Scientist: The target is ArsD, the arsenical resistance operon trans-acting repressor from Exiguobacterium, possibly just one domain of it: MKLEVFEPAMCCPTGLCGPSIDPELTRIATVHYVLKQRGFDVARYNLASEPNRFVENAHVQAEIAKGLDTLPLTVIDGTIVKRGAYLTNDEIAELTGLPVTAFAKQDGEKPKVRITLKK

The starting binder is a nanobody of 125 residues, numbered sequentially along its chain: QVQLQESGGGLVQAGGSLRLSCAASGHIRIIATMGWFRQAPGKEREFVGAIRRSKGKISYADSVKDRFTISRDNAKNTVYLEMNNLKPEDTAVYYCAAGPSFDDDILTLEDANYWGQGTQVTVSS

Predicted structure:
């Protein structure tokens, strides 16, 4: 299974690059990190950085011809599975067979402070 | 690819019940939605109902909403259509359909990439 995400030119991969934080971009960056660590074949393509990737897939090319607001696009094995939004963690869990909890708290996980612990 | 195989069609008297099955095989991970369409003689193929694989959202055509029930067995990758209180106007070829889209729409003719061969349901008076 190859999971490819086609992203708009102004997409910040982490969601942390500007005055507004994009929690969806932060979430999807975590998801892609986890999937790569688990050995899944995943890629993210930016329209500004890798425009040739957008024209190599006829389905992707046909979608962006309708308008760039169809981005992001998620493609599994050459077939578009999501348009105009990223897959949710539940959807990714179903596609990969991983538990949805695999995608939680991966960005510099803060240790649980055990307030009940005595000094 | 994805293969869909229907079963359970046949002849039934009005007021009776039938249960159709559709088993999916092949690259089933890319199937987000499965459902049913039907085509009566001389009519266009029409939506009957569909079920989203994740979260189990179900949608029905208004004409069947209170009489038909869609269910899913994820372990068998099979979707069922329980048809109750059947009427002669339910006579049609019933098609299983599936689409890869996780978009907000549940299943449309344009989104259905995969189709079964169809199974005949005939409701006699």
């Amino acid at each position: 299974m190859k999971l490819e995400v086609f992203e708009p030119a102004m997409c910040c991969p982490t969601g942390l690059c500007g005055p507004s934080i994009d929690p969806e971009l932060t979430r999807i960056a975590t998801v892609h990190y986890v999937l790569k660590q688990r050995g899944f074949d995943v890629a993210r393509y930016n329209l500004a950085s890798e425009p040739n990737r957008f024209v190599e897939n006829a389905h992707v090319q046909a979608e962006i011809a309708k308008g760039l607001d169809t981005l992001p696009l998620t493609v599994i094995d050459g077939t578009i599975v999501k348009r105009g939004a990223y897959l949710t963690n539940d959807e990714i869990a179903e596609l990969t067979g991983l538990p949805v909890t695999a995608f939680a708290k991966q960005d510099g996980e803060k240790p649980k402070v055990r307030i009940t612990l005595k000094k | 690819q994805v293969q869909l195989q229907e079963s359970g069609g046949g002849l039934v008297q009005a007021g009776g019940s039938l249960r159709l099955s559709c088993a999916a095989s092949g690259h089933i991970r890319i199937i987000a939605t499965m459902g049913w369409f039907r085509q009566a003689p001389g009519k266009e193929r029409e939506f009957v109902g569909a079920i989203r694989r994740s979260k189990g959202k179900i949608s029905y055509a208004d004409s069947v909403k209170d009489r038909f029930t869609i269910s899913r067995d994820n372990a068998k990758n099979t979707v069922y259509l329980e048809m109750n209180n059947l009427k002669p106007e339910d006579t049609a070829v019933y098609y299983c359909a599936a689409g890869p889209s996780f978009d907000d729409d549940i299943l449309t003719l344009e989104d259905a990439n995969y189709w079964g061969q169809g199974t005949q349901v005939t409701v006699s008076s």

How does it sit on the target?

Colleague: The prediction finds no reliable placement for it. All the structures and binding effects we discuss come from computation, not measurement. Each variant is compared with the reference, the leading design at that point, which is initially this nanobody.

Scientist: What happens with threonine in place of Pro100, in the binder's CDR3?

Colleague: With no settled pose, the proline has no contacts to assign. The variant is expected to be a stronger binder and becomes the reference. Thr100 rests against the target's Thr79, on a strand. Threonine suits an extended backbone and restores the amide hydrogen that proline lacks, which may help CDR3 lie alongside that strand.

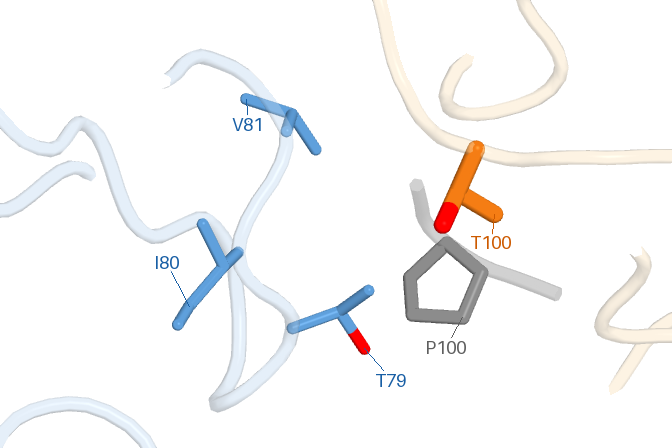
Threonine in place of Pro100 near the target's Thr79, Ile80 and Val81, with the old side chain gray, the new one orange and target residues blue. Throughout, dashed lines are the polar contacts of just the one model drawn; the description keeps to bonds found in a majority of the models.

Scientist: And leucine in place of Asp103, further along CDR3?

Colleague: The aspartate lies against the target's Lys82, hydrogen-bonds to the backbone of its Arg83 and forms a salt bridge with that arginine. Predicted binding is greatly reduced, so Asp103 stays. The variant has no dependable pose. Leucine is similar in shape but offers neither charge nor a side-chain hydrogen bond, and this basic patch probably needs them.

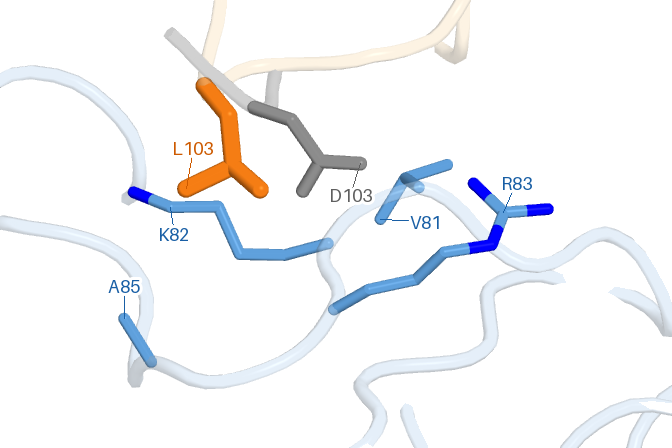
Leucine in place of Asp103, with the target's Val81, Lys82, Arg83 and Ala85.

Scientist: What about tyrosine in place of Asp103?

Colleague: It replaces the same contacts with the target's Lys82 and Arg83. This variant comes out far behind in the prediction and is set aside, again without a clear placement. Tyrosine can hydrogen-bond, but its hydroxyl is uncharged and sits at the end of a bulky ring, so it presumably cannot stand in for a compact carboxylate.

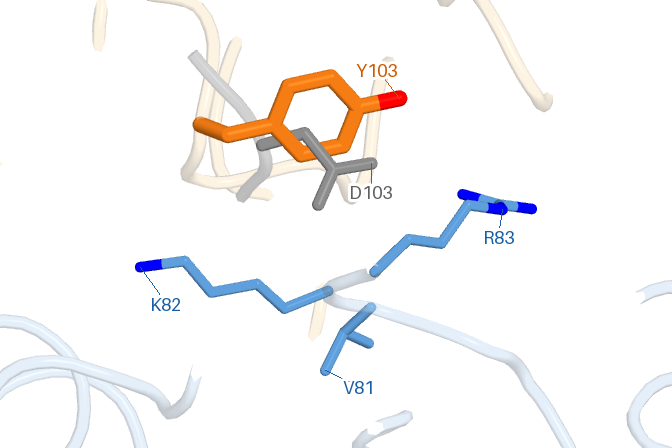
Tyrosine in place of Asp103, beside the target's Val81, Lys82 and Arg83.

Scientist: Suppose that tyrosine at 103 comes with alanine in place of Lys57 and tyrosine in place of Ser101?

Colleague: Lys57, in CDR2, has no consistent contact with the target. Ser101 only brushes the target's Val81 and Arg83, while Asp103 holds its salt bridge. The combination is expected to be a much weaker binder, and none of it is kept. No trustworthy pose emerges. Since Tyr103 alone has that effect, we learn only that the other substitutions fail to rescue it.

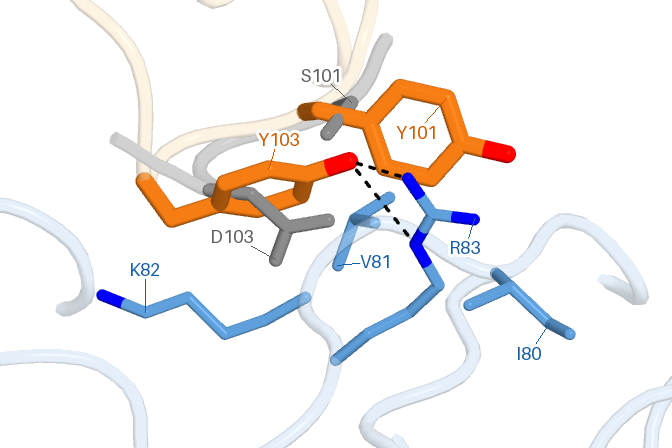
Tyrosines in place of Ser101 and Asp103, with the target's Ile80, Val81, Lys82 and Arg83.

Scientist: How does methionine in place of Phe102 fare?

Colleague: This CDR3 phenylalanine nestles among the target's Val81, Leu87, Glu91 and Leu95, where strand meets helix. Its backbone hydrogen-bonds to the backbone of Val81 and also to Lys82. With methionine, predicted binding is reduced, and the reference keeps Phe102. The pose becomes uncertain. Methionine is hydrophobic too, but a slim, flexible chain probably fills this space less well than a rigid ring.

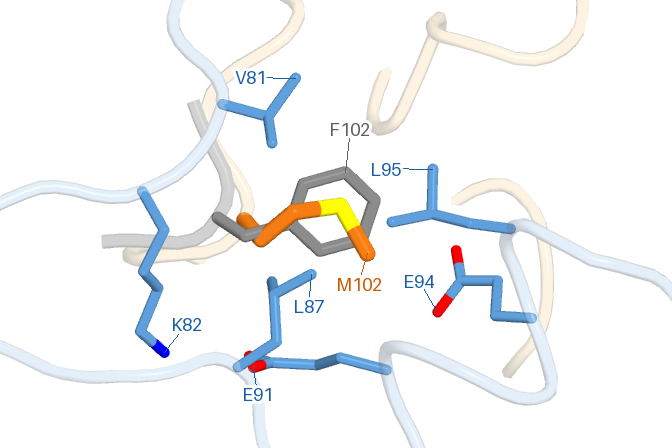
Methionine in place of Phe102, among the target's Val81, Lys82, Leu87, Glu91, Glu94 and Leu95.

Scientist: Back at position 100, what does arginine in place of Thr100 do?

Colleague: The threonine's one contact is with the target's Thr79. Arginine comes out ahead in the prediction and is carried forward. It still lies against Thr79, and now hydrogen-bonds to both that residue and the backbone of the target's Ile76. Its reach and its several hydrogen-bond donors are the likely advantage. Elsewhere, the binder's Arg29 settles onto the target's Leu95 and Thr96, while Phe102 gives up its backbone hydrogen bond to Lys82.

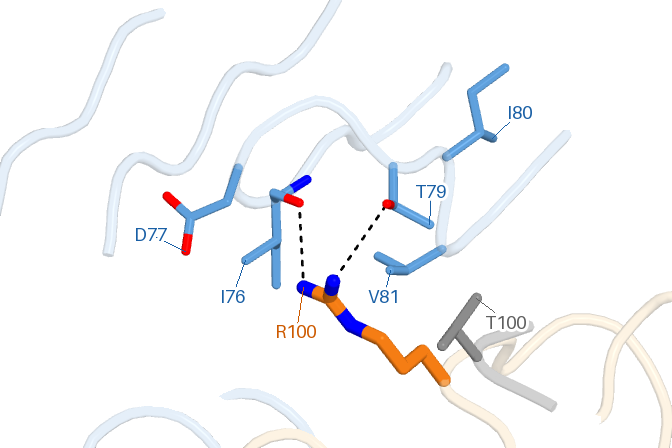
Arginine in place of Thr100, with the target's Ile76, Asp77, Thr79, Ile80 and Val81.

Scientist: Then take lysine in place of Arg29, in CDR1.

Colleague: That arginine leans on the target's Leu95 and Thr96, at the end of the helix. The lysine variant is expected to be a weaker binder, so Arg29 remains. Lys29 merely grazes the target's Glu94 and Leu95. Both side chains are positive, which suggests that arginine's broad, flat guanidinium group supplies packing that charge alone cannot.

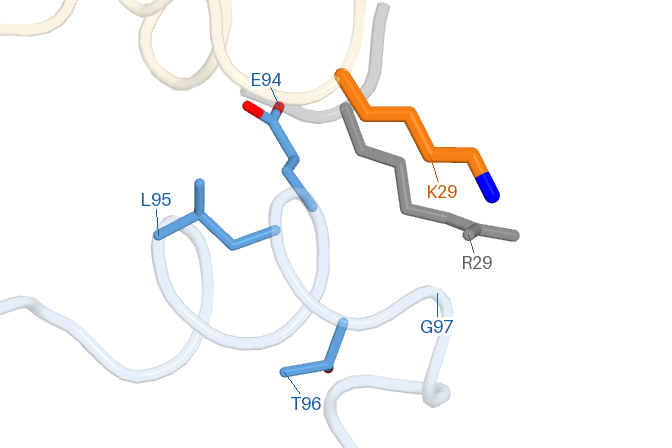
Lysine in place of Arg29, near the target's Glu94, Leu95, Thr96 and Gly97.

Scientist: In CDR2, what about proline in place of Ser54?

Colleague: The serine makes only glancing contact with the target's Glu94. Predicted binding is essentially unchanged, and the reference stays as it is. Pro54 sits against the target's Glu91 and Glu94, but the binder's Arg29 loses its contact with Thr96, and its Arg52 comes close to the like-charged Lys82 of the target. These gains and costs may cancel.

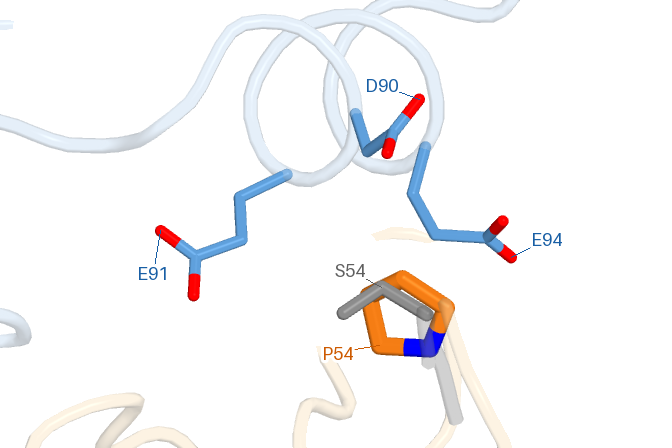
Proline in place of Ser54, facing the target's Asp90, Glu91 and Glu94.

Scientist: And alanine in place of Ser54?

Colleague: Starting from the same light touch on the target's Glu94, it comes out about level in the prediction and is not adopted. Ala54 meets the target's Asp90 and Glu91. Serine, proline and alanine all seem acceptable here, so a little extra contact with this acidic helix surface apparently counts for little.

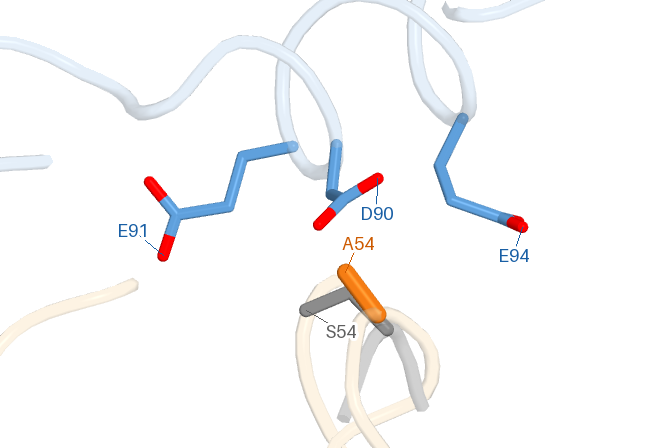
Alanine in place of Ser54, facing the target's Asp90, Glu91 and Glu94.

Scientist: With Arg100 in the reference, what does tyrosine in place of Asp103 do?

Colleague: Here the aspartate lies against the target's Lys82 and Arg83, with both its salt bridge and its hydrogen bond to the Arg83 backbone. Predicted binding is again sharply reduced, and the substitution is dropped. The nanobody has no convincing placement. The hydrogen bonds from Arg100 apparently cannot make up for losing the carboxylate.

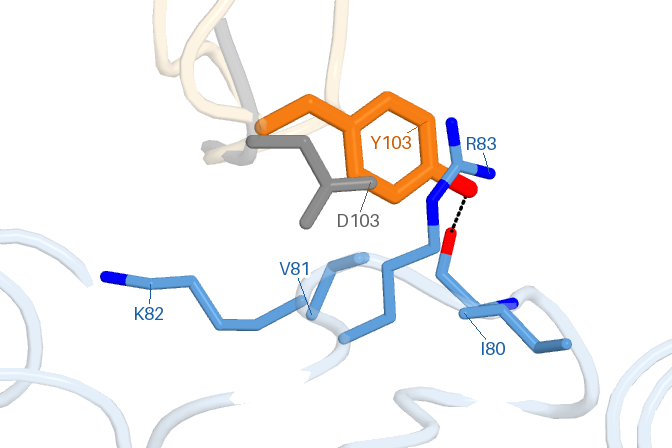
Tyrosine in place of Asp103, with the target's Ile80, Val81, Lys82 and Arg83.

Scientist: What if leucine in place of Ile30, proline in place of Ser54 and tryptophan in place of Phe102 come together?

Colleague: Ile30, in CDR1, just reaches the target's Leu95, and Ser54 brushes its Glu94. Phe102 pairs with the Val81 backbone and contacts the target's Val81, Lys82, Leu87, Glu91 and Leu95. This variant is expected to be a stronger binder, and all three substitutions enter the reference.

Leu30 lightly touches the target's Met1, Ile76, Asp77 and Leu95, and Pro54 rests on its Asp90 and Glu94. Trp102 occupies much the same space as phenylalanine, keeps the Val81 pairing and regains the backbone hydrogen bond to Lys82. The binder's Arg52 again approaches Lys82. A larger ring may fill the space better, but neither tryptophan nor leucine appears alone, and proline alone makes no clear difference, so no single substitution can take the credit.

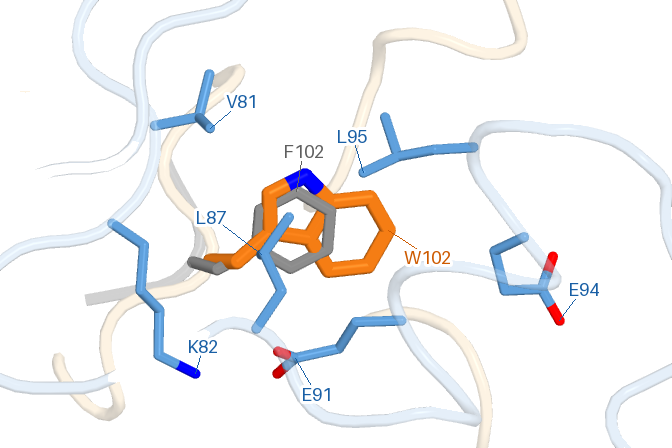
Tryptophan in place of Phe102, among the target's Val81, Lys82, Leu87, Glu91, Glu94 and Leu95.

Scientist: How about threonine in place of Ile106?

Colleague: This CDR3 isoleucine has no lasting contact with the target. Predicted binding is improved, and Thr106 joins the reference. The threonine has no such contact either, so the interface does not explain the gain. An effect on the loop's own shape is possible, but that is a guess.

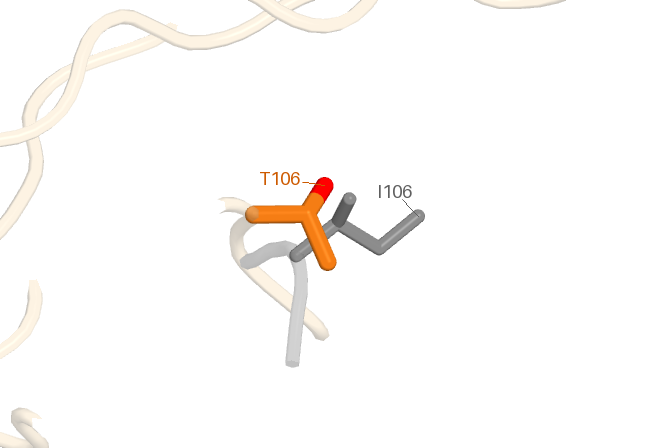
Threonine in place of Ile106, with no target residue near enough to draw.

Scientist: What follows from lysine in place of Leu30?

Colleague: In the current reference, the leucine skims the target's Met1, Ile76 and Leu95. The variant comes out behind in the prediction, so Leu30 is retained. Lys30 does form a salt bridge with the target's Asp77, but the light hydrophobic contacts go, and the binder's Arg29 slips off Thr96. A salt bridge must pay for stripping water from both charges, and this one may not be worth the packing it displaces.

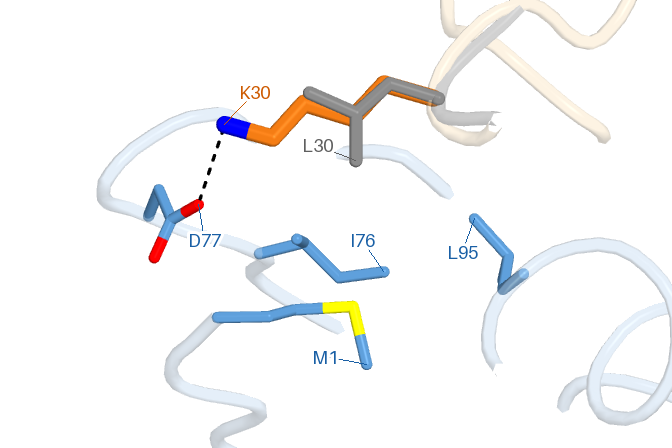
Lysine in place of Leu30, with the target's Met1, Ile76, Asp77 and Leu95.

Scientist: Consider tyrosine in place of Arg52, threonine in place of Arg100 and isoleucine in place of Leu107, all at once.

Colleague: Arg52, in CDR2, forms a salt bridge with the target's Glu91 while sitting near its Lys82. Arg100 hydrogen-bonds to the target's Thr79 and Ile76 backbone, and Leu107, in CDR3, makes no regular contact. The prediction puts this variant far behind, and the reference is untouched.

Tyr52 hydrogen-bonds to Glu91, Thr100 only grazes the target's Thr79, Ile80 and Val81, and Ile107 stays clear. Leu30 gains packing on Ile76 and Thr79. However, Arg29 loses Thr96, Pro54 loses Asp90, and the binder's Arg53 loses its hydrogen bond to the Glu94 backbone. The hold on both strand and helix seems to loosen, though this variant cannot apportion the blame.

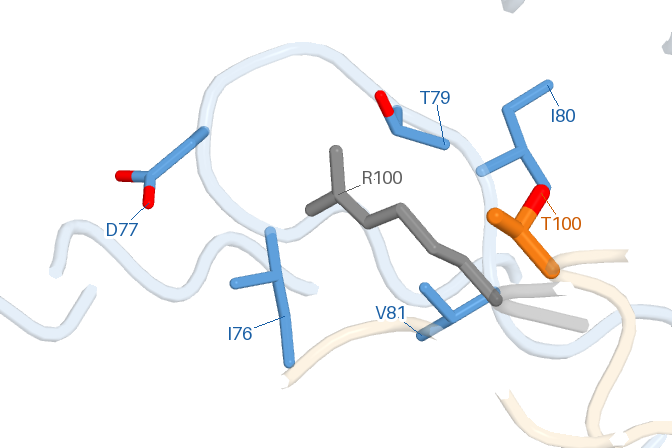
Threonine in place of Arg100, with the target's Ile76, Asp77, Thr79, Ile80 and Val81.

Scientist: And tyrosine in place of Arg52 on its own?

Colleague: That removes both the salt bridge to the target's Glu91 and the like-charge encounter with its Lys82. The variant is expected to be a far weaker binder, so Arg52 stays. Tyr52 hydrogen-bonds to Glu91 and lies against it, while the binder's Leu30 and Pro54 pick up some packing. Yet Arg29 leaves the target's Leu95 and Thr96, and Arg100 loses its bond to the Ile76 backbone. The salt bridge probably helps position the whole nanobody, outweighing any repulsion from Lys82. This substitution could by itself account for the previous result.

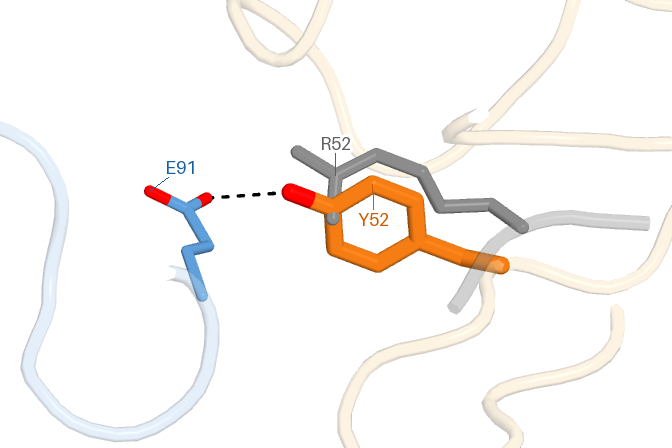
Tyrosine in place of Arg52, beside the target's Glu91.

Scientist: What does proline in place of Asp105 do?

Colleague: This CDR3 aspartate has no persistent partner on the target. With proline, predicted binding is reduced, and the substitution is not kept. Pro105 has no partner either, so contacts offer no explanation. Proline restricts the backbone and might disturb the loop that presents Trp102 and Asp103.

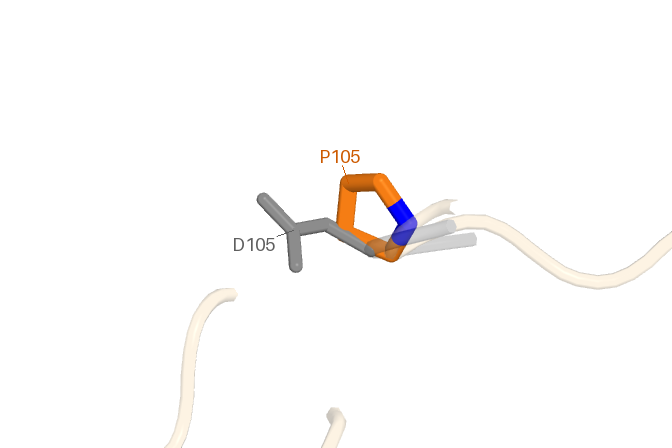
Proline in place of Asp105, with no target residue close enough to show.

Scientist: And serine in place of Gly56?

Colleague: The glycine, in CDR2, does not engage the target in any sustained way. Predicted binding stays about the same, and the reference keeps Gly56. Serine does not engage it either, and the loop seems to tolerate a small side chain here.

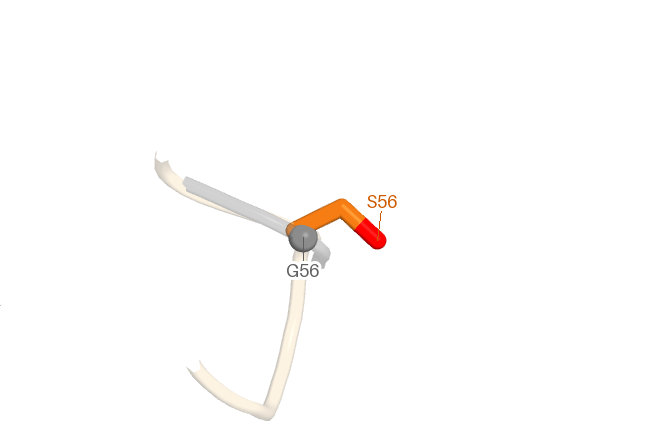
Serine in place of Gly56, with no target residue within drawing range.

Scientist: Which design is the best overall?

Colleague: The one carrying Leu30, Pro54, Arg100, Trp102 and Thr106: QVQLQESGGGLVQAGGSLRLSCAASGHIRLIATMGWFRQAPGKEREFVGAIRRPKGKISYADSVKDRFTISRDNAKNTVYLEMNNLKPEDTAVYYCAAGRSWDDDTLTLEDANYWGQGTQVTVSS

It is expected to be a much stronger binder than the starting nanobody, and its interface is predicted with confidence.

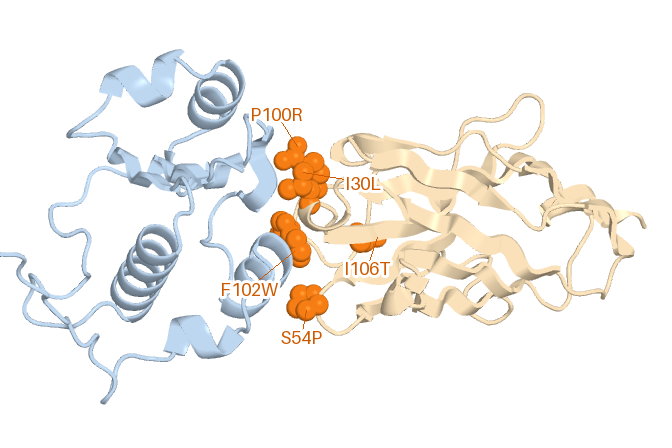
The whole final complex, with the target pale blue, the binder pale orange and side chains that differ from the start as orange spheres.

Scientist: So what does this target want from a binder?

Colleague: The predictions favor a CDR3 that runs along the target's strand with three anchors. Arginine at 100 hydrogen-bonds to Thr79 and the Ile76 backbone. An aromatic ring at 102, tryptophan in the final design, fills the space among Val81, Leu87, Glu91 and Leu95 while its backbone pairs with Val81. Aspartate at 103 meets Lys82 and Arg83.

Along the target's helix, they favor arginines: the binder's Arg52 bridging to Glu91 and its Arg29 lying on Leu95 and Thr96. The binder's Arg53 also bridges to Glu94, though no variant tests it. Binder position 54 accepts several small residues, leucine suits 30 as part of a combination, and threonine is preferred to isoleucine at 106 for reasons the contacts leave open.

They argue against leucine or tyrosine at 103, tyrosine at 52, methionine at 102, lysine at 29 or 30, and proline at 100 or 105. Above all, they favor preserving the salt bridges from the binder's Asp103 and Arg52, since every variant that gives up either one falls far behind in the prediction.